# Refining a helical minibinder against an ESAT-6-like protein

The target is an ESAT-6-like protein from an Anaerolineales bacterium: MADLLEADYDILEQVSRRFSQQSDEIQQTLQNIRHRMDRLQNSWEGRGSKAFFAEMENEVVPAIHRLRHALDDAGTVTKKVAETLNQAEEEAGNSFQVV

The starting binder, and first lead, had 88 residues: DIEKFKKMRKEFGKHIKRLLKYYKDSGSGGISKDDEKEVKEIFKEAFKVYDTIGPPMVLMWIFQFAKKRARRRIRRRRRRRRKRRRRR

Co-folded model of the target and the binder:
Amino acid sequence: MADLLEADYDILEQVSRRFSQQSDEIQQTLQNIRHRMDRLQNSWEGRGSKAFFAEMENEVVPAIHRLRHALDDAGTVTKKVAETLNQAEEEAGNSFQVV
Amino acid sequence: DIEKFKKMRKEFGKHIKRLLKYYKDSGSGGISKDDEKEVKEIFKEAFKVYDTIGPPMVLMWIFQFAKKRARRRIRRRRRRRRKRRRRR
């Protein structure tokens, strides 16, 4: 029984879940930021705030989107790698999962 | 991929600095107390994003370590399986 190998798959699954959790946290943060920006645009409009909103809309929000997507991708890739390695381990240890 | 998150964190820090500059340059005296509170909350959320990027770099190191160990173990198991089949 290869206890270290089973621990590696558990580690990979934990890493995948943590990437996904951080992606969800970033999505929630983004929604909070969008909501607050919408309120500000209704009340701070046209009073020298244009550069601030432009930076938010054109640079900051897109960067947060890219981060969330990168975290989600990392979680998905990590899970896929864990599944692929686990399948390869089963085949290496069991030569007769034949059709 | 660790470099990707490092670059993202560095660039995000630049965006936060620009936001601070624009807020100061806008003459904060022309903003209501409620709007000032909202701007401060936006900065709080942006700093939260900035801090969140650190753990992903650690996770990437753990990921790569565990992946390498699993691949080495699978190779060793494949060799033992072939040796078992040759003997019995």

The binder's two helices lay along an extended, mostly helical site. Its hydrophobic surface included target Phe19, Trp44, Phe52, Val60 and Leu67, bordered by charged residues such as Asp8, Arg36, Glu55 and Glu89. All structures and binding outcomes here were predicted by computer, not measured.

## 1. Arg18 to Lys

Binder Arg18, in the first helix, formed a salt bridge with target Glu55. With Lys substituted, predicted binding diminished. Lysine still touched that glutamate but lost the bridge, suggesting that arginine's reach and broad charged group mattered beyond charge alone.

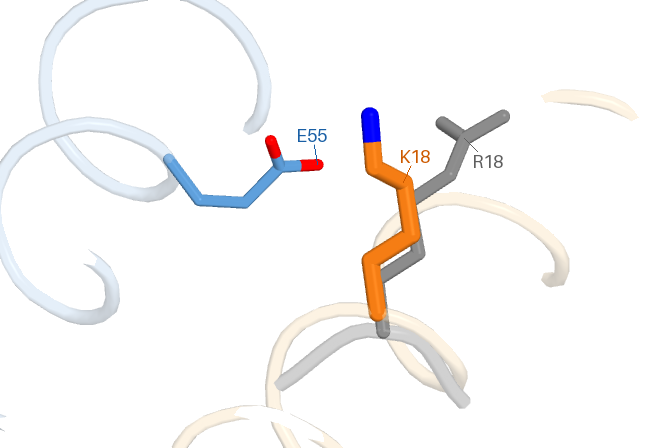
Arg18 to Lys beside target Glu55, with the old side chain gray, the new one orange and target residues blue. Throughout, dashed lines are the polar contacts of just the one model drawn; the text counts only contacts that most of the models share.

## 2. Glu38 to Met, Val49 to Gln, Arg77 to Asn

In the binder's second helix, Glu38 paired with target Arg36 and Arg39, Val49 rested against target Ile26, Thr29 and Ile64, and Arg77 paired with target Glu89. The model suggested that these substitutions left affinity far lower than before. No reliable bound arrangement emerged. Removing salt-bridging charges or putting an amide in a greasy patch could each have contributed.

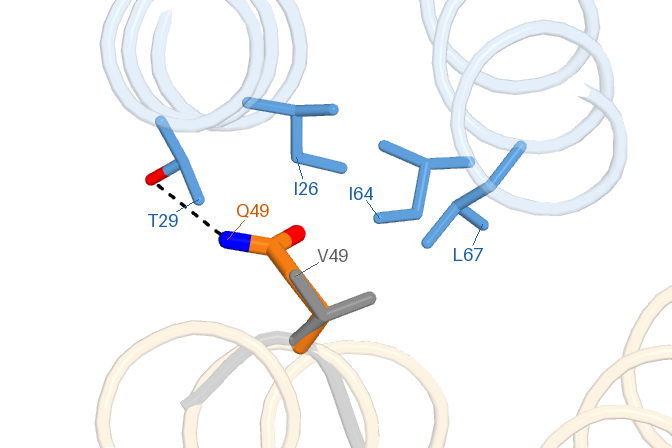
Val49 to Gln with target Ile26, Thr29, Ile64 and Leu67.

## 3. Arg73 to Pro

Binder Arg73, late in the second helix, touched target Leu5 and paired with Asp8. With proline there, affinity was expected to fall. Proline made no lasting contact, and binder Lys67 and Ile74 lost contacts too. Lacking a backbone NH, it probably distorted the helix besides removing the charge.

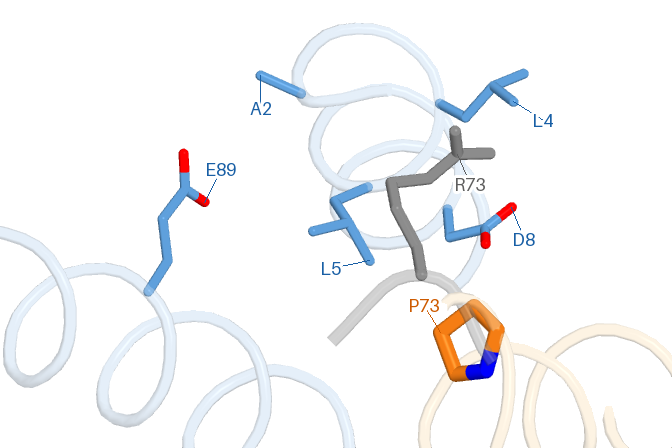
Arg73 to Pro near target Leu5, Asp8 and Glu89.

## 4. Arg18 to Lys, Arg73 to Phe, Arg81 to Asn

Binder Arg18 and Arg73 paired with target Glu55 and Asp8, respectively, while binder Arg81 hydrogen-bonded to the target's Glu91 backbone. Checked in silico, the combination looked like a downgrade. All three interactions disappeared, as did binder Arg77's bridge to target Glu89. Lys18 had already hurt alone, so the other substitutions' shares were unclear.

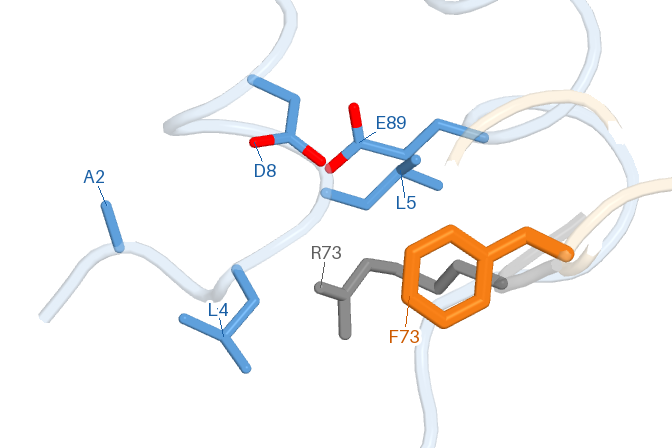
Arg73 to Phe near target Leu5, Asp8 and Glu89.

## 5. His15 to Val

Binder His15, in the first helix, hydrogen-bonded to target Glu55 and lay against Glu59 and Val60. The Val mutant showed reduced predicted binding. It kept the packing partners but lost the hydrogen bond, and neighboring contacts shifted. Short, beta-branched valine may have fitted this helical position poorly.

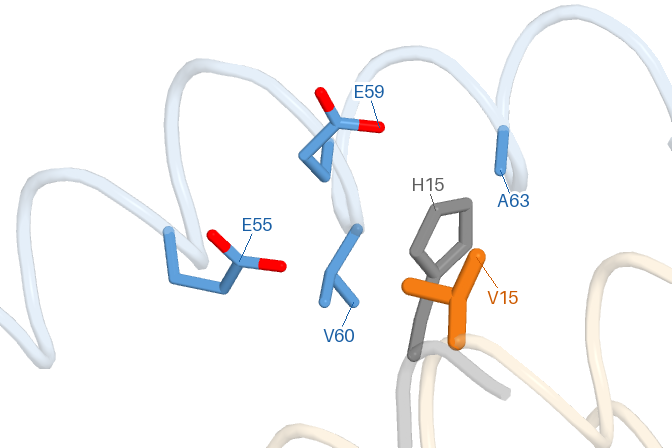
His15 to Val with target Glu55, Glu59, Val60 and Ala63.

## 6. Ile42 to Asp

Binder Ile42, in the second helix, nestled among target Arg36, Met37, Phe52 and Met56. The model put affinity far lower with aspartate, and could not place the binder confidently. Burying a carboxylate among methionines and an aromatic ring was probably too costly, even with an arginine nearby.

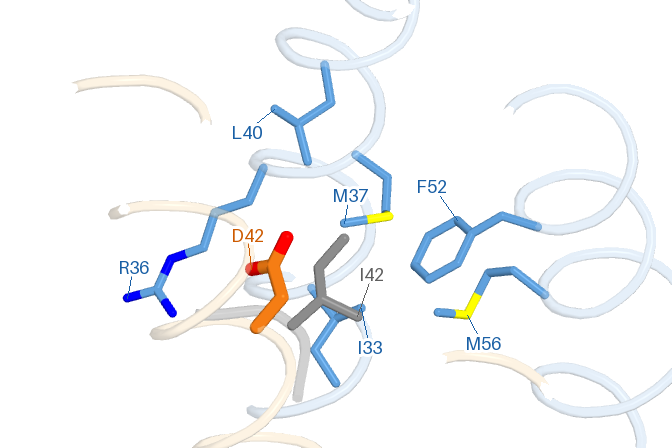
Ile42 to Asp with target Arg36, Met37, Phe52 and Met56.

## 7. Leu19 to Ile, Leu59 to Asn, Ile74 to Val

Binder Leu19 touched target Phe52, Glu55, Met56 and Val60. Binder Leu59 covered target Val15, Arg18 and Phe19, and binder Ile74 met target Leu85, Ala88 and Glu89. Carrying all three substitutions, the binder was predicted to lose affinity. Contacts with target Val60, Val15, Leu85 and Ala88 vanished at these positions. Looser hydrophobic packing was the likely cause, though no substitution was isolated.

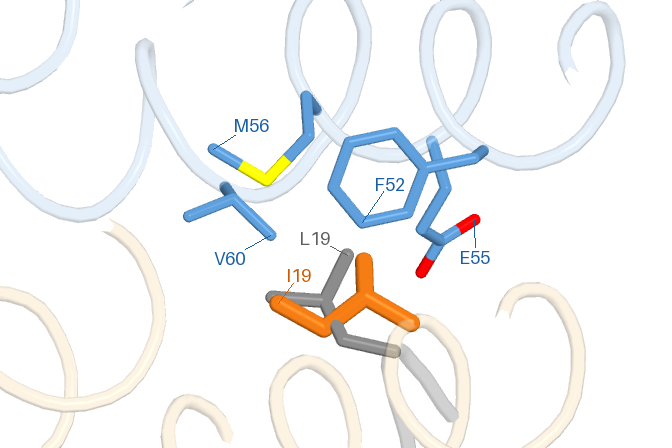
Leu19 to Ile with target Phe52, Glu55, Met56 and Val60.

## 8. Phe5 to Tyr

Binder Phe5, early in the first helix, rested on target Leu67, Ala70 and Leu71. In silico, tyrosine looked like a wash. It kept those contacts and hydrogen-bonded to the target's Ala70 backbone, perhaps only repaying the cost of stripping water from its hydroxyl. The starting design remained the current lead.

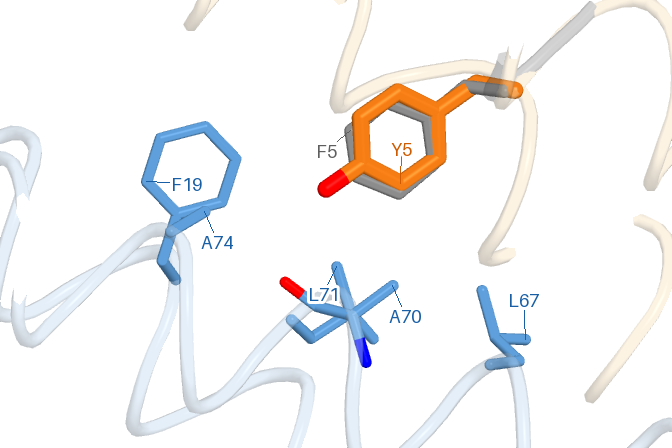
Phe5 to Tyr with target Leu67, Ala70 and Leu71.

## 9. Leu59 to His

Binder Leu59 sat mid-helix against target Val15, Arg18 and Phe19. Mutating it to His weakened modelled binding. Like asparagine earlier, histidine lost target Val15, and contacts farther along the helix also dropped away. This patch seemed to prefer an aliphatic side chain to a polar one.

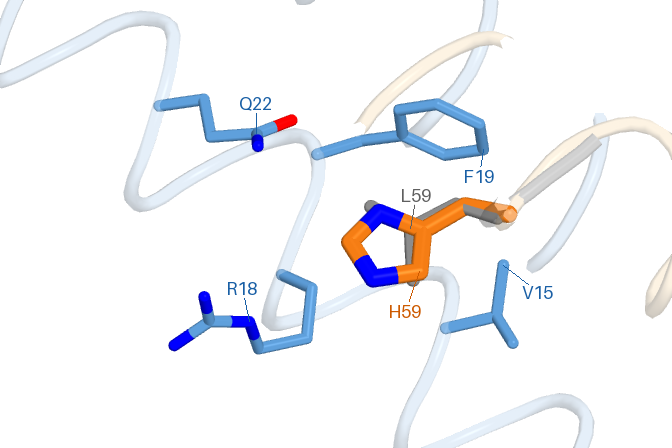
Leu59 to His with target Val15, Arg18, Phe19 and Gln22.

## 10. Pro55 to Glu

Binder Pro55, within the second helix, only grazed target Gln22. The model suggested that glutamate left affinity higher than before, and this design became the current lead. The new side chain formed a salt bridge with target Arg18 and a hydrogen bond with Gln22. These probably helped, as might relieving the helix of a proline.

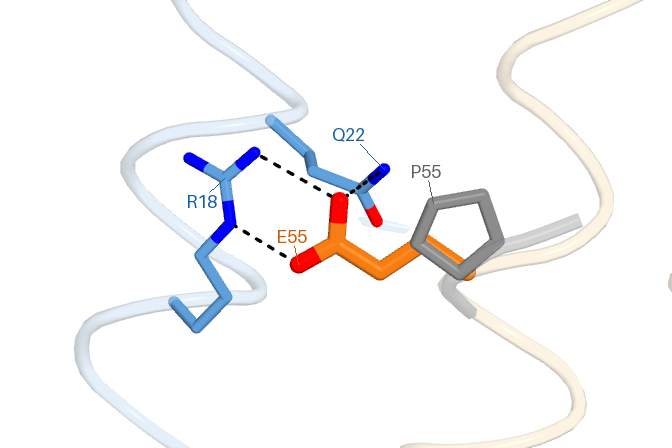
Pro55 to Glu with target Arg18 and Gln22.

## 11. His15 to Phe, Glu45 to Arg, Arg71 to Tyr

In the current lead, His15 hydrogen-bonded to target Glu55, Glu45 touched target Thr29 and Ile33, and Arg71 touched target Leu85. With all three replaced, affinity was expected to drop. Binder Phe15 lost the hydrogen bond but reached target Ala63, and Tyr71 kept its predecessor's contact. Binder Arg45 hydrogen-bonded to target Asn32 but approached Arg36, making charge repulsion one plausible, unisolated cause.

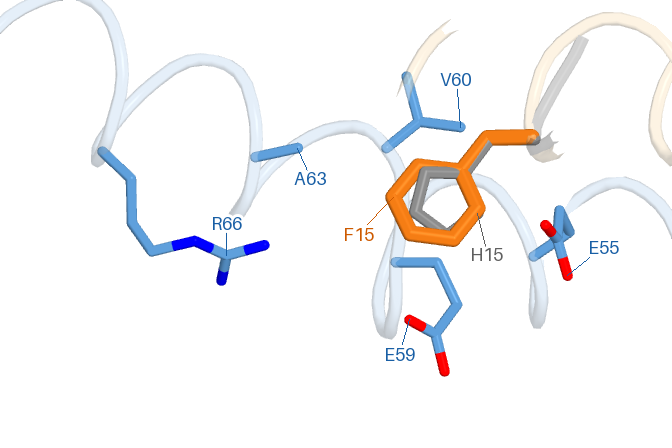
His15 to Phe with target Glu55, Glu59, Val60 and Ala63.

## 12. Glu11 to Asn, Lys48 to Arg, Lys67 to Tyr

Binder Glu11 paired with target Arg66, binder Lys48 brushed target Thr29, and binder Lys67 lay against target Val81 and Leu85. The computed result for the trio was a step down. Arg48 and Tyr67 kept the old contacts, whereas Asn11 made no lasting ones. The lost salt bridge was a suspect, though contacts also disappeared at binder Ala70 and Arg73.

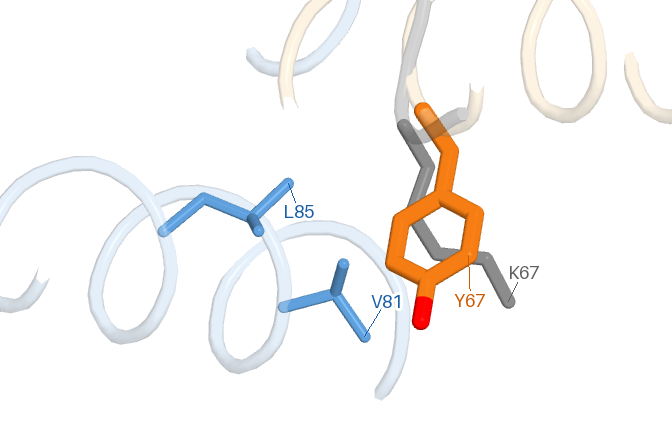
Lys67 to Tyr with target Val81 and Leu85.

## 13. Met8 to Phe, Pro56 to Ala, Ala70 to Leu

Binder Met8 touched target Arg66, Leu67 and Ala70. In the binder's second helix, Pro56 met target Gln22 and Leu71, and Ala70 met target Tyr9. The triple mutant showed greatly enhanced predicted binding and became the current lead.

Binder Phe8 settled against target Ala63 and Leu67, and binder Leu70 spanned target Asp8, Tyr9 and Leu85. Binder Ala56 made only glancing contacts, while Glu45 gained hydrogen bonds to target Thr29 and Asn32. Fuller hydrophobic packing and a more regular helix were both plausible, but the credit could not be divided.

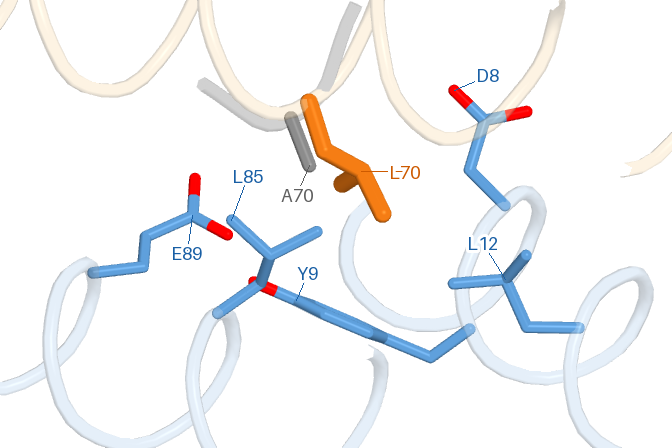
Ala70 to Leu with target Asp8, Tyr9, Leu12 and Leu85.

## 14. Asp1 to Met, Glu45 to Asp, Phe63 to His

Binder Asp1 had no stable contact, binder Glu45 hydrogen-bonded to target Thr29 and Asn32, and binder Phe63 lay on target Leu12, Thr78 and Val81. The model left affinity about where it was, so the current lead stayed. Met1 remained uninvolved and the shorter Asp45 lost both hydrogen bonds. His63 kept the ring's contacts and hydrogen-bonded to target Thr78, possibly offsetting that loss.

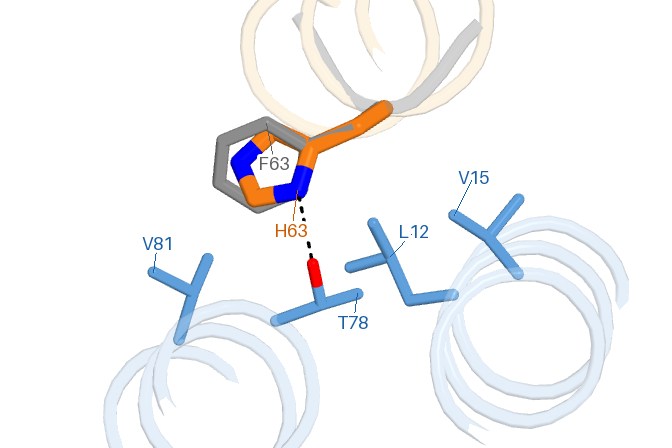
Phe63 to His with target Leu12, Val15, Thr78 and Val81.

## 15. Phe5 to Ile, Arg71 to Phe, Arg73 to Lys

Binder Phe5 covered target Leu67, Ala70 and Leu71, binder Arg71 skimmed target Leu85, and binder Arg73 now paired with target Glu89. With these substitutions, affinity was predicted to hold roughly steady, and the current lead was kept. Ile5 and Phe71 made no lasting contacts, while Lys73 bridged to target Asp8 instead. The contacts did not explain why losing Phe5's packing was tolerated.

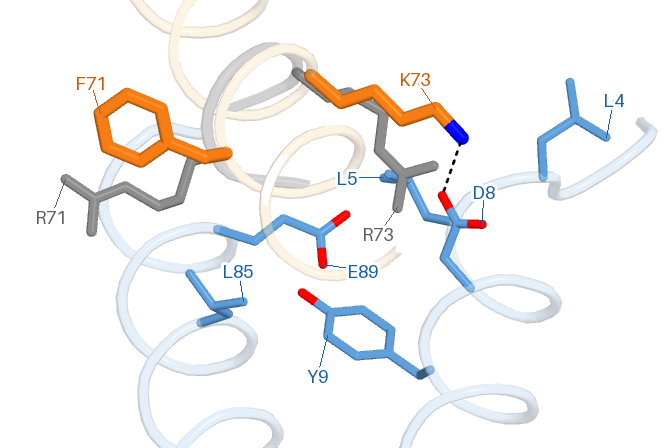
Arg73 to Lys and Arg71 to Phe near target Leu5, Asp8, Leu85 and Glu89.

## 16. His15 to Leu

Binder His15 still hydrogen-bonded to target Glu55 and touched Glu59 and Val60. In silico, leucine made little difference and was not adopted. It kept the packing without the hydrogen bond, so that bond appeared dispensable in this lead. Leucine's greater length and helix preference might explain why it fared better than valine, although the leads differed.

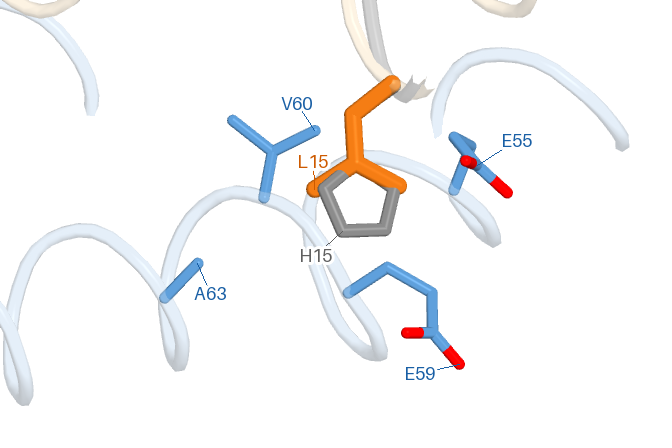
His15 to Leu with target Glu55, Glu59, Val60 and Ala63.

## The best design and what the target favors

Design 13 was best overall, carrying Met8 to Phe, Pro55 to Glu, Pro56 to Ala and Ala70 to Leu. Its interface was modelled confidently, and its predicted binding was far better than the start's.

Final sequence: DIEKFKKFRKEFGKHIKRLLKYYKDSGSGGISKDDEKEVKEIFKEAFKVYDTIGEAMVLMWIFQFAKKRLRRRIRRRRRRRRKRRRRR

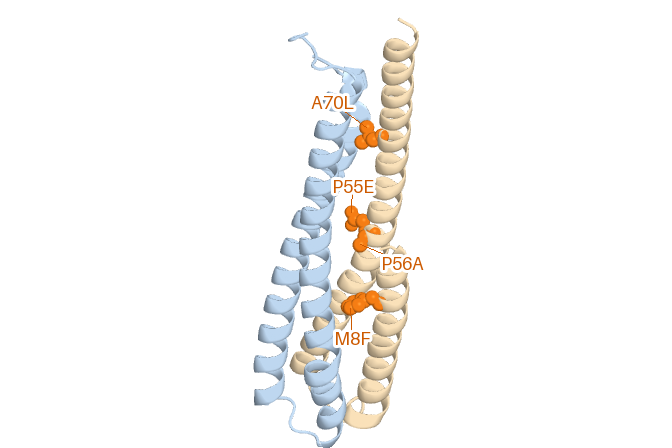
The final complex, with the target pale blue, the binder pale orange and side chains differing from the start as orange spheres.

The predictions favor a long hydrophobic face edged with complementary charges. The clearest nonpolar needs are binder Ile42, against target Phe52 and Met56, and binder Leu59, against target Val15 and Phe19. Binder Phe8, Ala56 and Leu70 are favored as a set. Binder Leu19, Val49 and Ile74 also pack, but were changed only in combinations.

At the edges, the model prefers binder Arg18 facing target Glu55, binder Glu55 facing target Arg18, and a positive residue at binder position 73 near target Asp8 and Glu89. Binder positions 5 and 63 appear more tolerant, and position 15 accepts His or Leu. The predictions argue against buried charge at binder position 42, polar residues at 59, valine at 15 and proline at 73, and an extra hydrogen bond alone need not help.